User: The target is a bacterial DUF1722 domain-containing protein.

Target sequence: MSGARSSGVFIKFHAEHKLLLMSHSEKHCRQMGILLAQAPGRSSLNELSKKYEVLLLDGLKCMATVKKHVNVLQHMLGYFRELITADEKKEMLDIISQYAKSDLPLIVPLTLFRHYVRKYGVKYLADQYYLNPHPAELILKNHA

Starting nanobody, numbered sequentially along the chain: EVQLVESGGGLVQAGGSLRLSCVASGIPIMNEVHAWYRQPPGNERDWVATIFERSRSEADSVKGRFTVSRDNAKNTLYLQMNSLEPEDTATYYCWDIDHKIWGQGTLVTVSS

Folding the sequences together gives this model.
Amino acid sequence: MSGARSSGVFIKFHAEHKLLLMSHSEKHCRQMGILLAQAPGRSSLNELSKKYEVLLLDGLKCMATVKKHVNVLQHMLGYFRELITADEKKEMLDIISQYAKSDLPLIVPLTLFRHYVRKYGVKYLADQYYLNPHPAELILKNHA
Amino acid sequence: EVQLVESGGGLVQAGGSLRLSCVASGIPIMNEVHAWYRQPPGNERDWVATIFERSRSEADSVKGRFTVSRDNAKNTLYLQMNSLEPEDTATYYCWDIDHKIWGQGTLVTVSS
């Protein structure tokens, strides 16, 4: 009982931070997801919590590079596969390409994706910290 | 509109085989962690198997008998169950941890 409720907190956290974690380390993000896939019915929150937190901290120490951000942007595009028009898909791909070439700062594709998330009501993406950074972080990402 | 739908359950004799399917709608399964769980009658859900891309793991009780796989083109997860035993009788669920979605379940009954 308590293990299932406790694992629910980590599952919610992971779901909301998935894309942010991917932008730092897809490897650690994967390991955290695999750990949590076994969490329902586990007997000990302490063991789960310790393992998850170590993976989280180690993952966040990895630098979020342009290539990693491109991977995240392309992953998000998959949620629009059946929703967007051909013109909208071309626009999203063009902006990702320009970002990958360092022609645009990250804030530009992020703003575009936030627009489409709102337009099409994609709840999973709307809940992502990756798309809704703290205001100070948003200012820093715009200059990075 | 986001959902997981399991199918392929049924009645099977001990030693037999079944393949369960889980079709995802409104979410991708590529680059996502998925799991199979089972709930024996009157018991809690137990972890069966996990898959992420080519990486997979199975519970000790089913290792060597159950194989998890997926088809990205069909957006479908599979659980191949071989050498079934009466204790494998349960409702089987697929779970998408990232989207926090469970399927409706499919019943597997293994008779002796």

All structures and binding changes here come from computer prediction, not laboratory measurement.

What does Asn31Leu do in the nanobody's CDR1?

Reply: It gives a predicted loss. Asn31 only grazes the target's Lys18, Glu26 and His75, yet with leucine the nanobody cannot be placed reliably. A hydrophobic side chain may sit badly among these polar neighbours. The starting sequence remains the template, the best design so far.

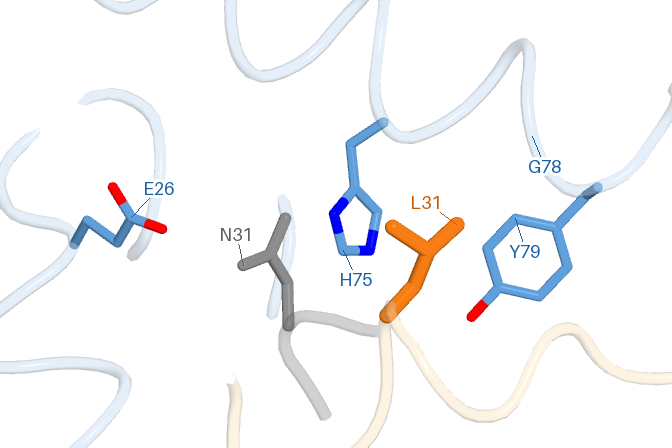
Asn31Leu near the target's Glu26, His75 and Tyr79, with the old side chain gray, the new one orange and target residues blue. Dashes in these pictures mark polar contacts in a single prediction; the text follows the consensus of the predictions, so the two can differ.

User: What about Phe52Asn in CDR2?

Reply: This design is a better predicted binder and becomes the template. Asparagine lies against the target's Arg30 and Ile34, as phenylalanine did. The binder's Arg54 also reaches Arg30, despite their like charges. A smaller side chain may let the loop settle closer.

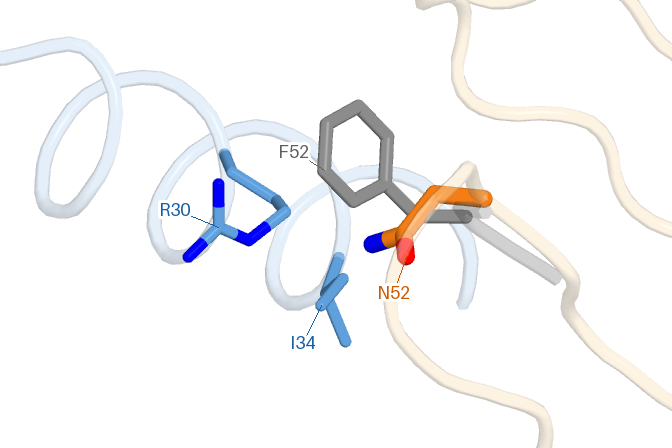
Phe52Asn beside the target's Arg30 and Ile34.

User: And Pro28Met + Ala35Ser?

Reply: The predicted loss is large. In the template's CDR1, Pro28 rests on the target's Tyr79 and Ala35 brushes its Ala37, but the variant has no dependable binding arrangement. Losing proline's rigidity could matter, though either substitution might be responsible.

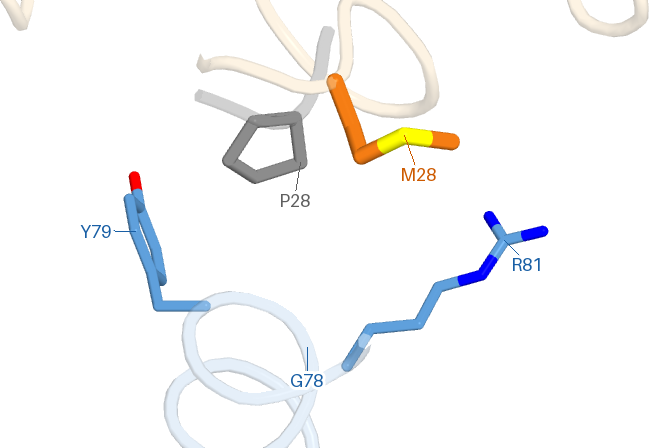
Pro28Met near the target's Gly78, Tyr79 and Arg81.

User: How does Asn31Ala + Ile97Phe fare?

Reply: It is a much poorer predicted binder. Asn31 lightly touches the target's Lys18 and His75, while Ile97 in CDR3 nestles against its Ile11 and Leu36. The new complex is too uncertain to read. Phenylalanine may crowd that hydrophobic patch, but its effect cannot be separated from alanine's.

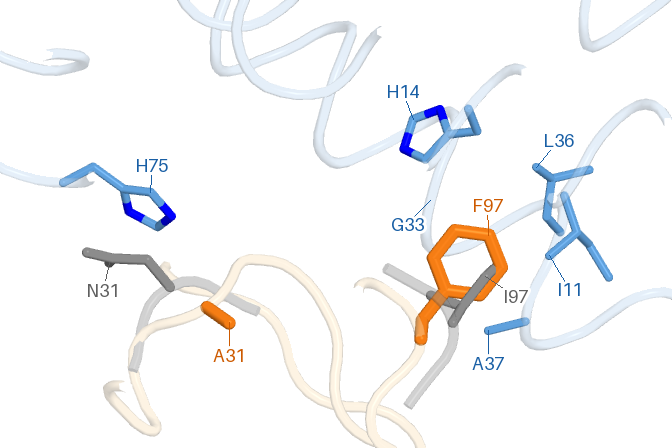
Ile97Phe and Asn31Ala with the target's Ile11, Leu36, Ala37 and His75.

User: What happens with Pro28Leu + Asp98Val?

Reply: A large predicted loss follows, with no trustworthy placement on the target. The pair replaces the proline lying against the target's Tyr79 and the CDR3 aspartate that forms a salt bridge with its Lys18. Valine cannot pair with that charge, although both substitutions may contribute.

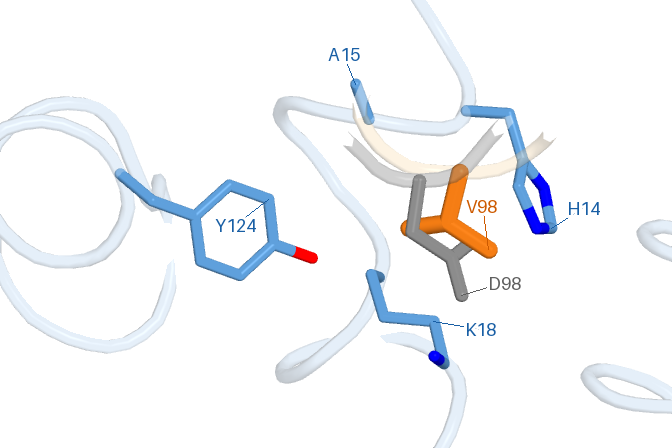
Asp98Val, laid onto the earlier design's pose, near the target's His14, Lys18 and Tyr124.

User: And His99Glu in CDR3?

Reply: This design is a far poorer predicted binder. His99 hydrogen-bonds to the target's Tyr79 and lies against both Tyr79 and Tyr124. With glutamate, the binding position becomes uncertain. A flat ring probably suits these tyrosines better than a flexible, charged side chain.

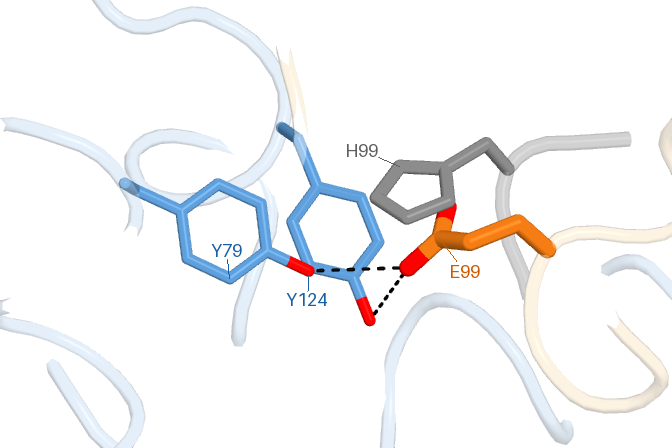
His99Glu beside the target's Tyr79 and Tyr124.

User: What does Glu32Gln + Asp98Gln give?

Reply: It gives a large predicted loss. Both original residues form salt bridges with the target's Lys18, and Glu32 in CDR1 also hydrogen-bonds to its His75 and Tyr79. No reliable complex emerges with the glutamines. Removing both charges around Lys18 is a plausible cause, but neither substitution is isolated.

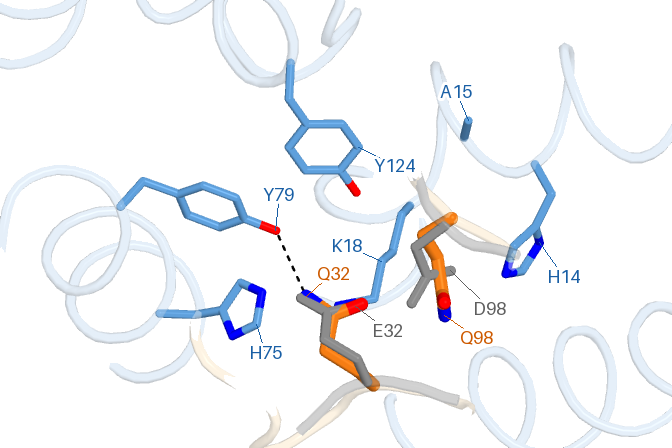
Asp98Gln and Glu32Gln around the target's Lys18, His75 and Tyr79.

User: What about Ile97Leu?

Reply: The result is a predicted loss. Leucine keeps the contacts with the target's Ile11 and Leu36 and adds Gly33. Elsewhere, the binder's Asp98 meets the target's Tyr124, Lys100 leaves the target's Ala15, and Glu53 approaches the target's like-charged Glu26. The different branching may shift the fit unfavorably.

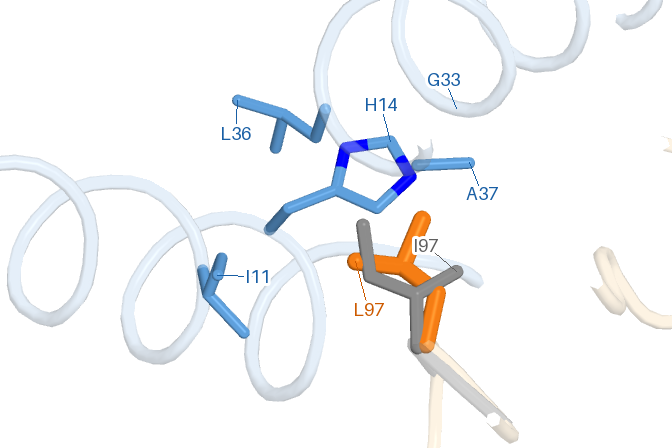
Ile97Leu among the target's Ile11, Gly33, Leu36 and Ala37.

User: And Met30Leu + Ser55Ala?

Reply: Predicted binding is essentially unchanged, so the template stays. Leucine in CDR1 skims the target's His75 as methionine did, and alanine in CDR2 gives up serine's faint contact with the target's Ile34. Both positions seem peripheral here. The binder's Ile97 also loses touch with the target's Ile11, at no evident cost.

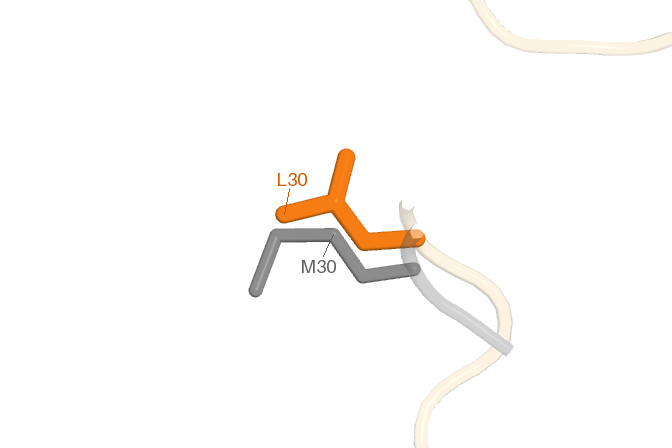
Met30Leu, with no target residue close enough to be drawn.

User: How does Thr50Pro do in CDR2?

Reply: It is a much poorer predicted binder. Thr50 sits against the target's Ala37, whereas proline makes no lasting contact. Other contacts shift too, with the binder's Pro28 reaching the target's Gly78 and Lys100 leaving its Ala15. Proline lacks a backbone NH and may distort the strand supporting this surface.

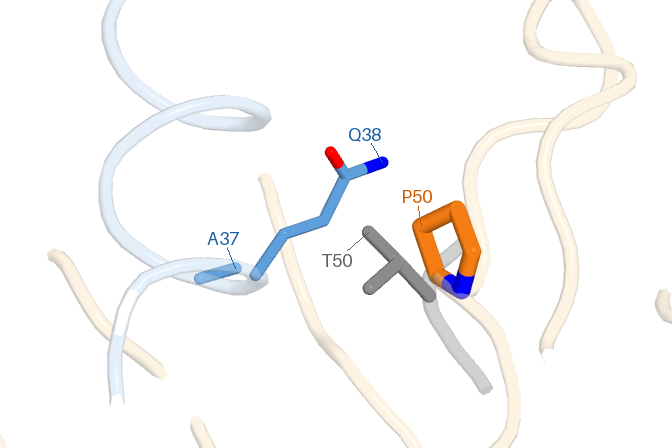
Thr50Pro near the target's Ala37 and Gln38.

User: What about Asp98Ile?

Reply: The predicted loss is large, and the nanobody's placement becomes unreliable. Isoleucine cannot reproduce aspartate's salt bridge with the target's Lys18. Because this substitution comes alone, it shows that position 98 matters, probably through that charge pairing.

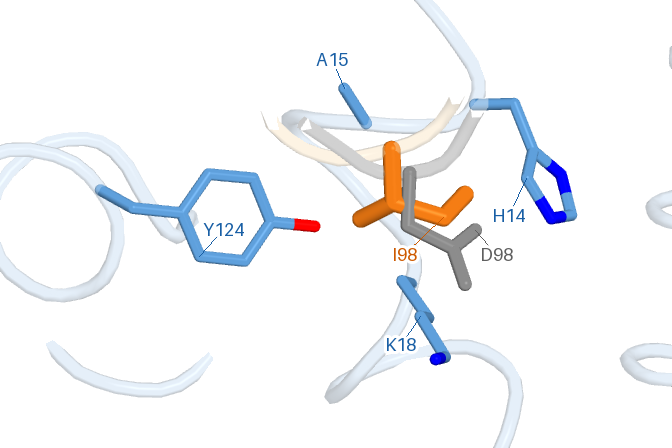
Asp98Ile near the target's His14, Ala15 and Lys18.

User: And Glu32Phe?

Reply: This design is a poorer predicted binder. The ring still touches the target's Lys18, His75 and Tyr79, but glutamate's salt bridge and hydrogen bonds are gone. The site appears to prefer a polar partner to hydrophobic bulk.

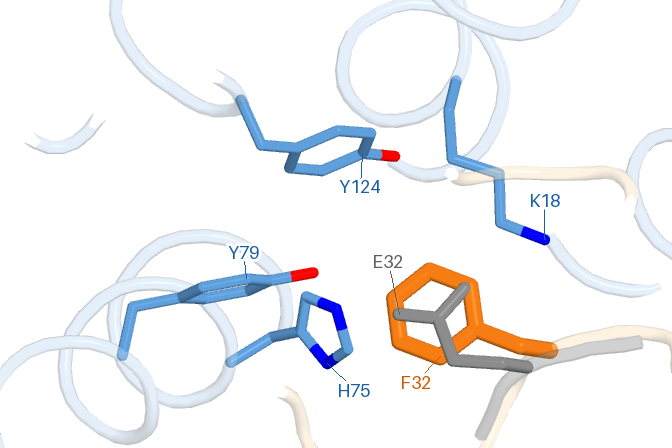
Glu32Phe beside the target's Lys18, His75 and Tyr79.

User: What does Ser55Asp + Lys100Asn do?

Reply: It brings a predicted gain and becomes the template. Asp55 rests on the target's Ile34, which serine only brushed. Asn100 in CDR3 keeps lysine's contact with the target's Ile11 but not Ala15. The binder's Glu53 gains a salt bridge with the target's Arg30, while Glu32 loses its hydrogen bond to Tyr79 and Ile97 leaves Ile11. A less positive binder may suit this basic surface, though neither substitution can take the credit alone.

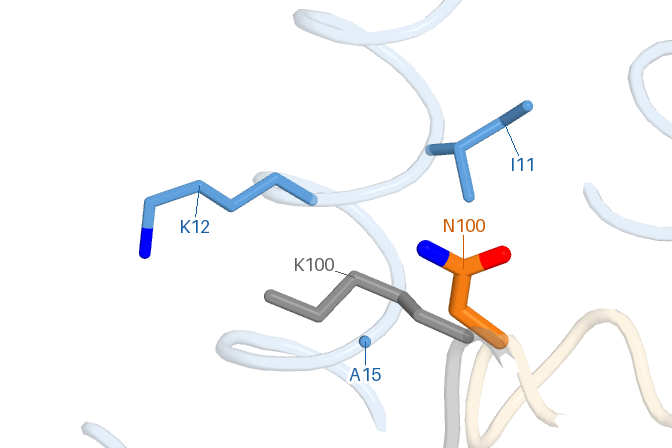
Lys100Asn near the target's Ile11, Lys12 and Ala15.

User: How does His99Glu fare on this template?

Reply: It gives a predicted loss, milder than before. Glutamate keeps the hydrogen bond to the target's Tyr79 and touches both tyrosines, and the binder's Glu32 gains a hydrogen bond to the target's His75. These contacts do not explain the loss, but histidine is preferred in both backgrounds.

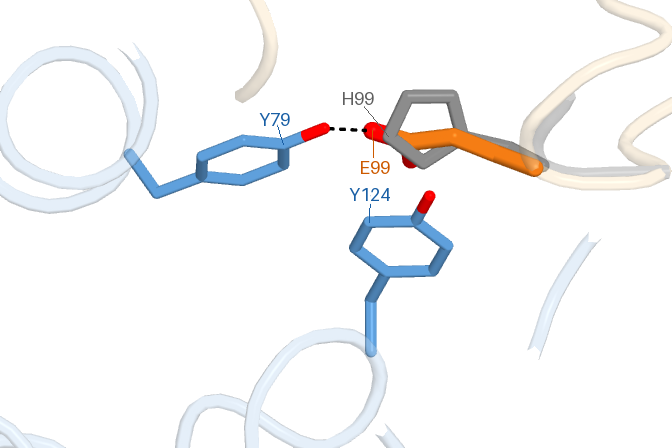
His99Glu next to the target's Tyr79 and Tyr124.

User: And Arg54Asp + Ile97Leu?

Reply: The pair makes a poorer predicted binder. Arg54 in CDR2 lay against the target's Arg30, and aspartate, despite its complementary charge, finds no stable contact. Leu97 touches the target's Leu36 as well as the Ala37 that isoleucine reached. The binder's Asp55 takes over the Arg30 salt bridge from Glu53, and Asp98 loses a hydrogen bond to the target's His14. Leucine was unfavorable alone, so Asp54 need not be at fault.

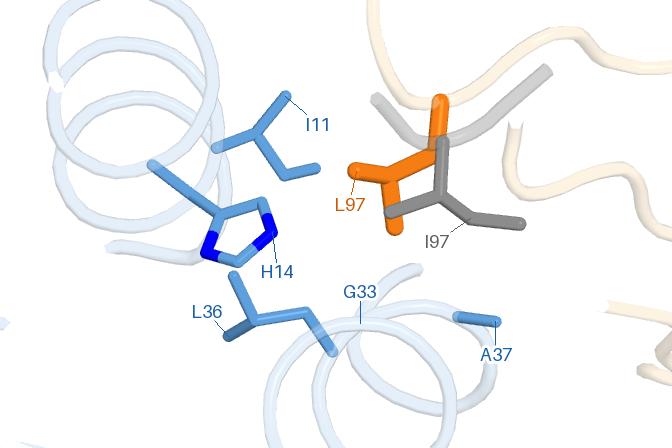
Ile97Leu near the target's His14, Leu36 and Ala37.

User: What about Asn52Asp + Asp98Pro?

Reply: A predicted loss results. Asp52 touches the target's Arg30 and Ile34, where asparagine in this template touches only Arg30, but the binder's Glu53 loses its salt bridge there. Pro98 stays against the target's Lys18 without aspartate's salt bridge or its hydrogen bond to His14. That fits the earlier results at 98, although Asp52 may contribute.

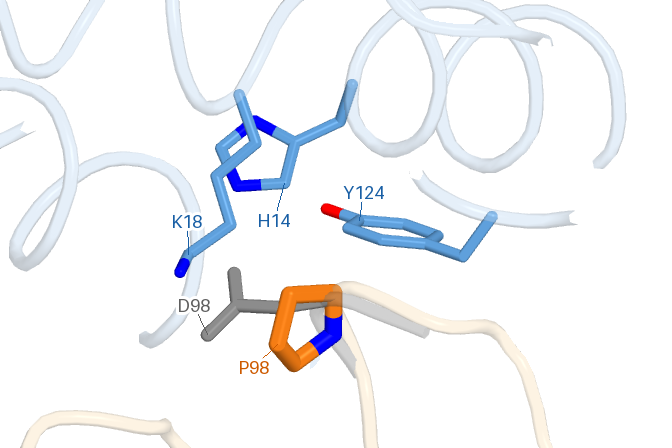
Asp98Pro beside the target's His14, Lys18 and Tyr124.

User: And Glu32Asn?

Reply: This design is a better predicted binder and is the new template. Asparagine replaces the salt bridge to the target's Lys18 with a hydrogen bond, and the binder's Glu53 loses its salt bridge with the target's Arg30. The contacts do not explain the gain. With Asp98 still available to pair with Lys18, a short, neutral polar group may be enough.

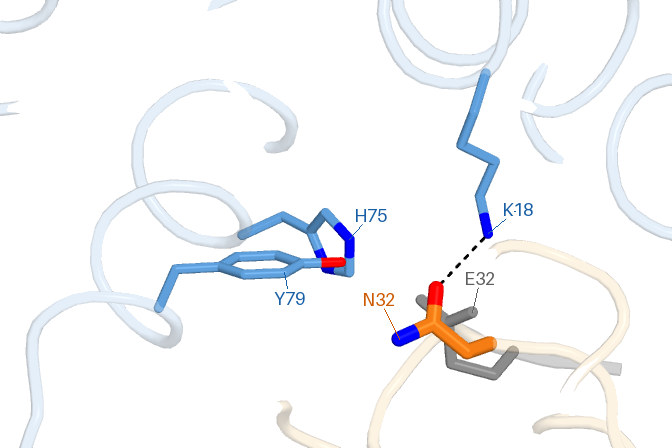
Glu32Asn near the target's Lys18, His75 and Tyr79.

User: What happens with Met30Arg + Asn52Ile?

Reply: It yields a predicted gain, and both substitutions are kept. The binder's new Arg30 only grazes the target's His75, like methionine. Ile52 lies against the target's Arg30 and Ile34, as asparagine did, while the binder's Arg54 and Asp55 lose their respective contacts with those residues. Isoleucine may better match Ile34 and the arginine's hydrocarbon stem, but its effect is not isolated.

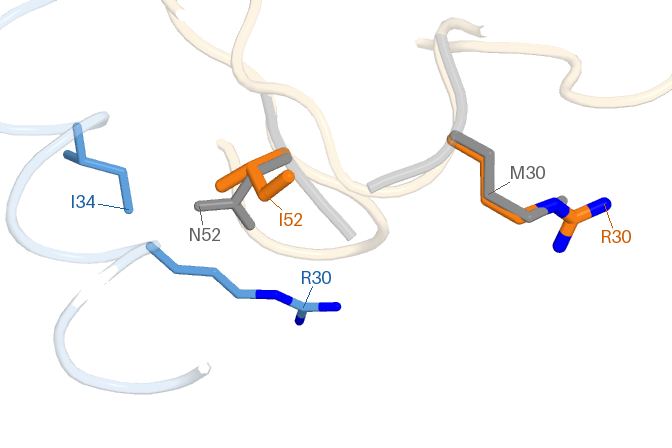
Asn52Ile and Met30Arg, with the target's Arg30 and Ile34.

User: Which design is best overall, and what does this target want?

Reply: The last design is best, a far better predicted binder than the start, with a confidently modelled interface. It carries Met30Arg + Glu32Asn + Phe52Ile + Ser55Asp + Lys100Asn.

Final sequence: EVQLVESGGGLVQAGGSLRLSCVASGIPIRNNVHAWYRQPPGNERDWVATIIERDRSEADSVKGRFTVSRDNAKNTLYLQMNSLEPEDTATYYCWDIDHNIWGQGTLVTVSS

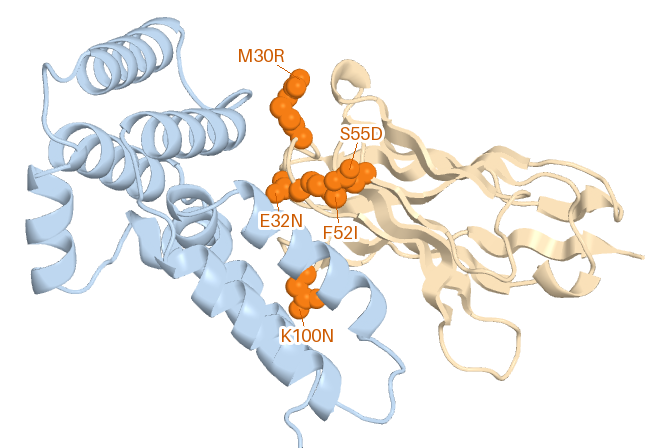
The whole final complex, with the target pale blue, the binder pale orange and side chains that differ from the start as orange spheres.

The predictions favor polar partners around the target's Lys18. The binder's Asp98 supplies a salt bridge and also hydrogen-bonds to the target's His14, while Asn32 and the backbone of Asn31 hydrogen-bond to Lys18. Against the target's tyrosines, they favor His99 and retaining Pro28, though proline was only replaced in paired substitutions.

The target's Ala37 is covered by the binder's Thr50, Ile97 and Trp95. Trp95 and the framework's Tyr37 meet the target's Pro40, and Trp47 meets its Gln38, but these aromatics were never varied. Beside the target's Arg30 and Ile34, position 52 does well with asparagine or isoleucine, both smaller than the original ring. Arg30, Asp55 and Asn100 in the binder are supported only as parts of pairs.

The predictions argue against hydrophobic replacements at 31, 32 and 98, proline at 50, leucine at 97 and glutamate at 99.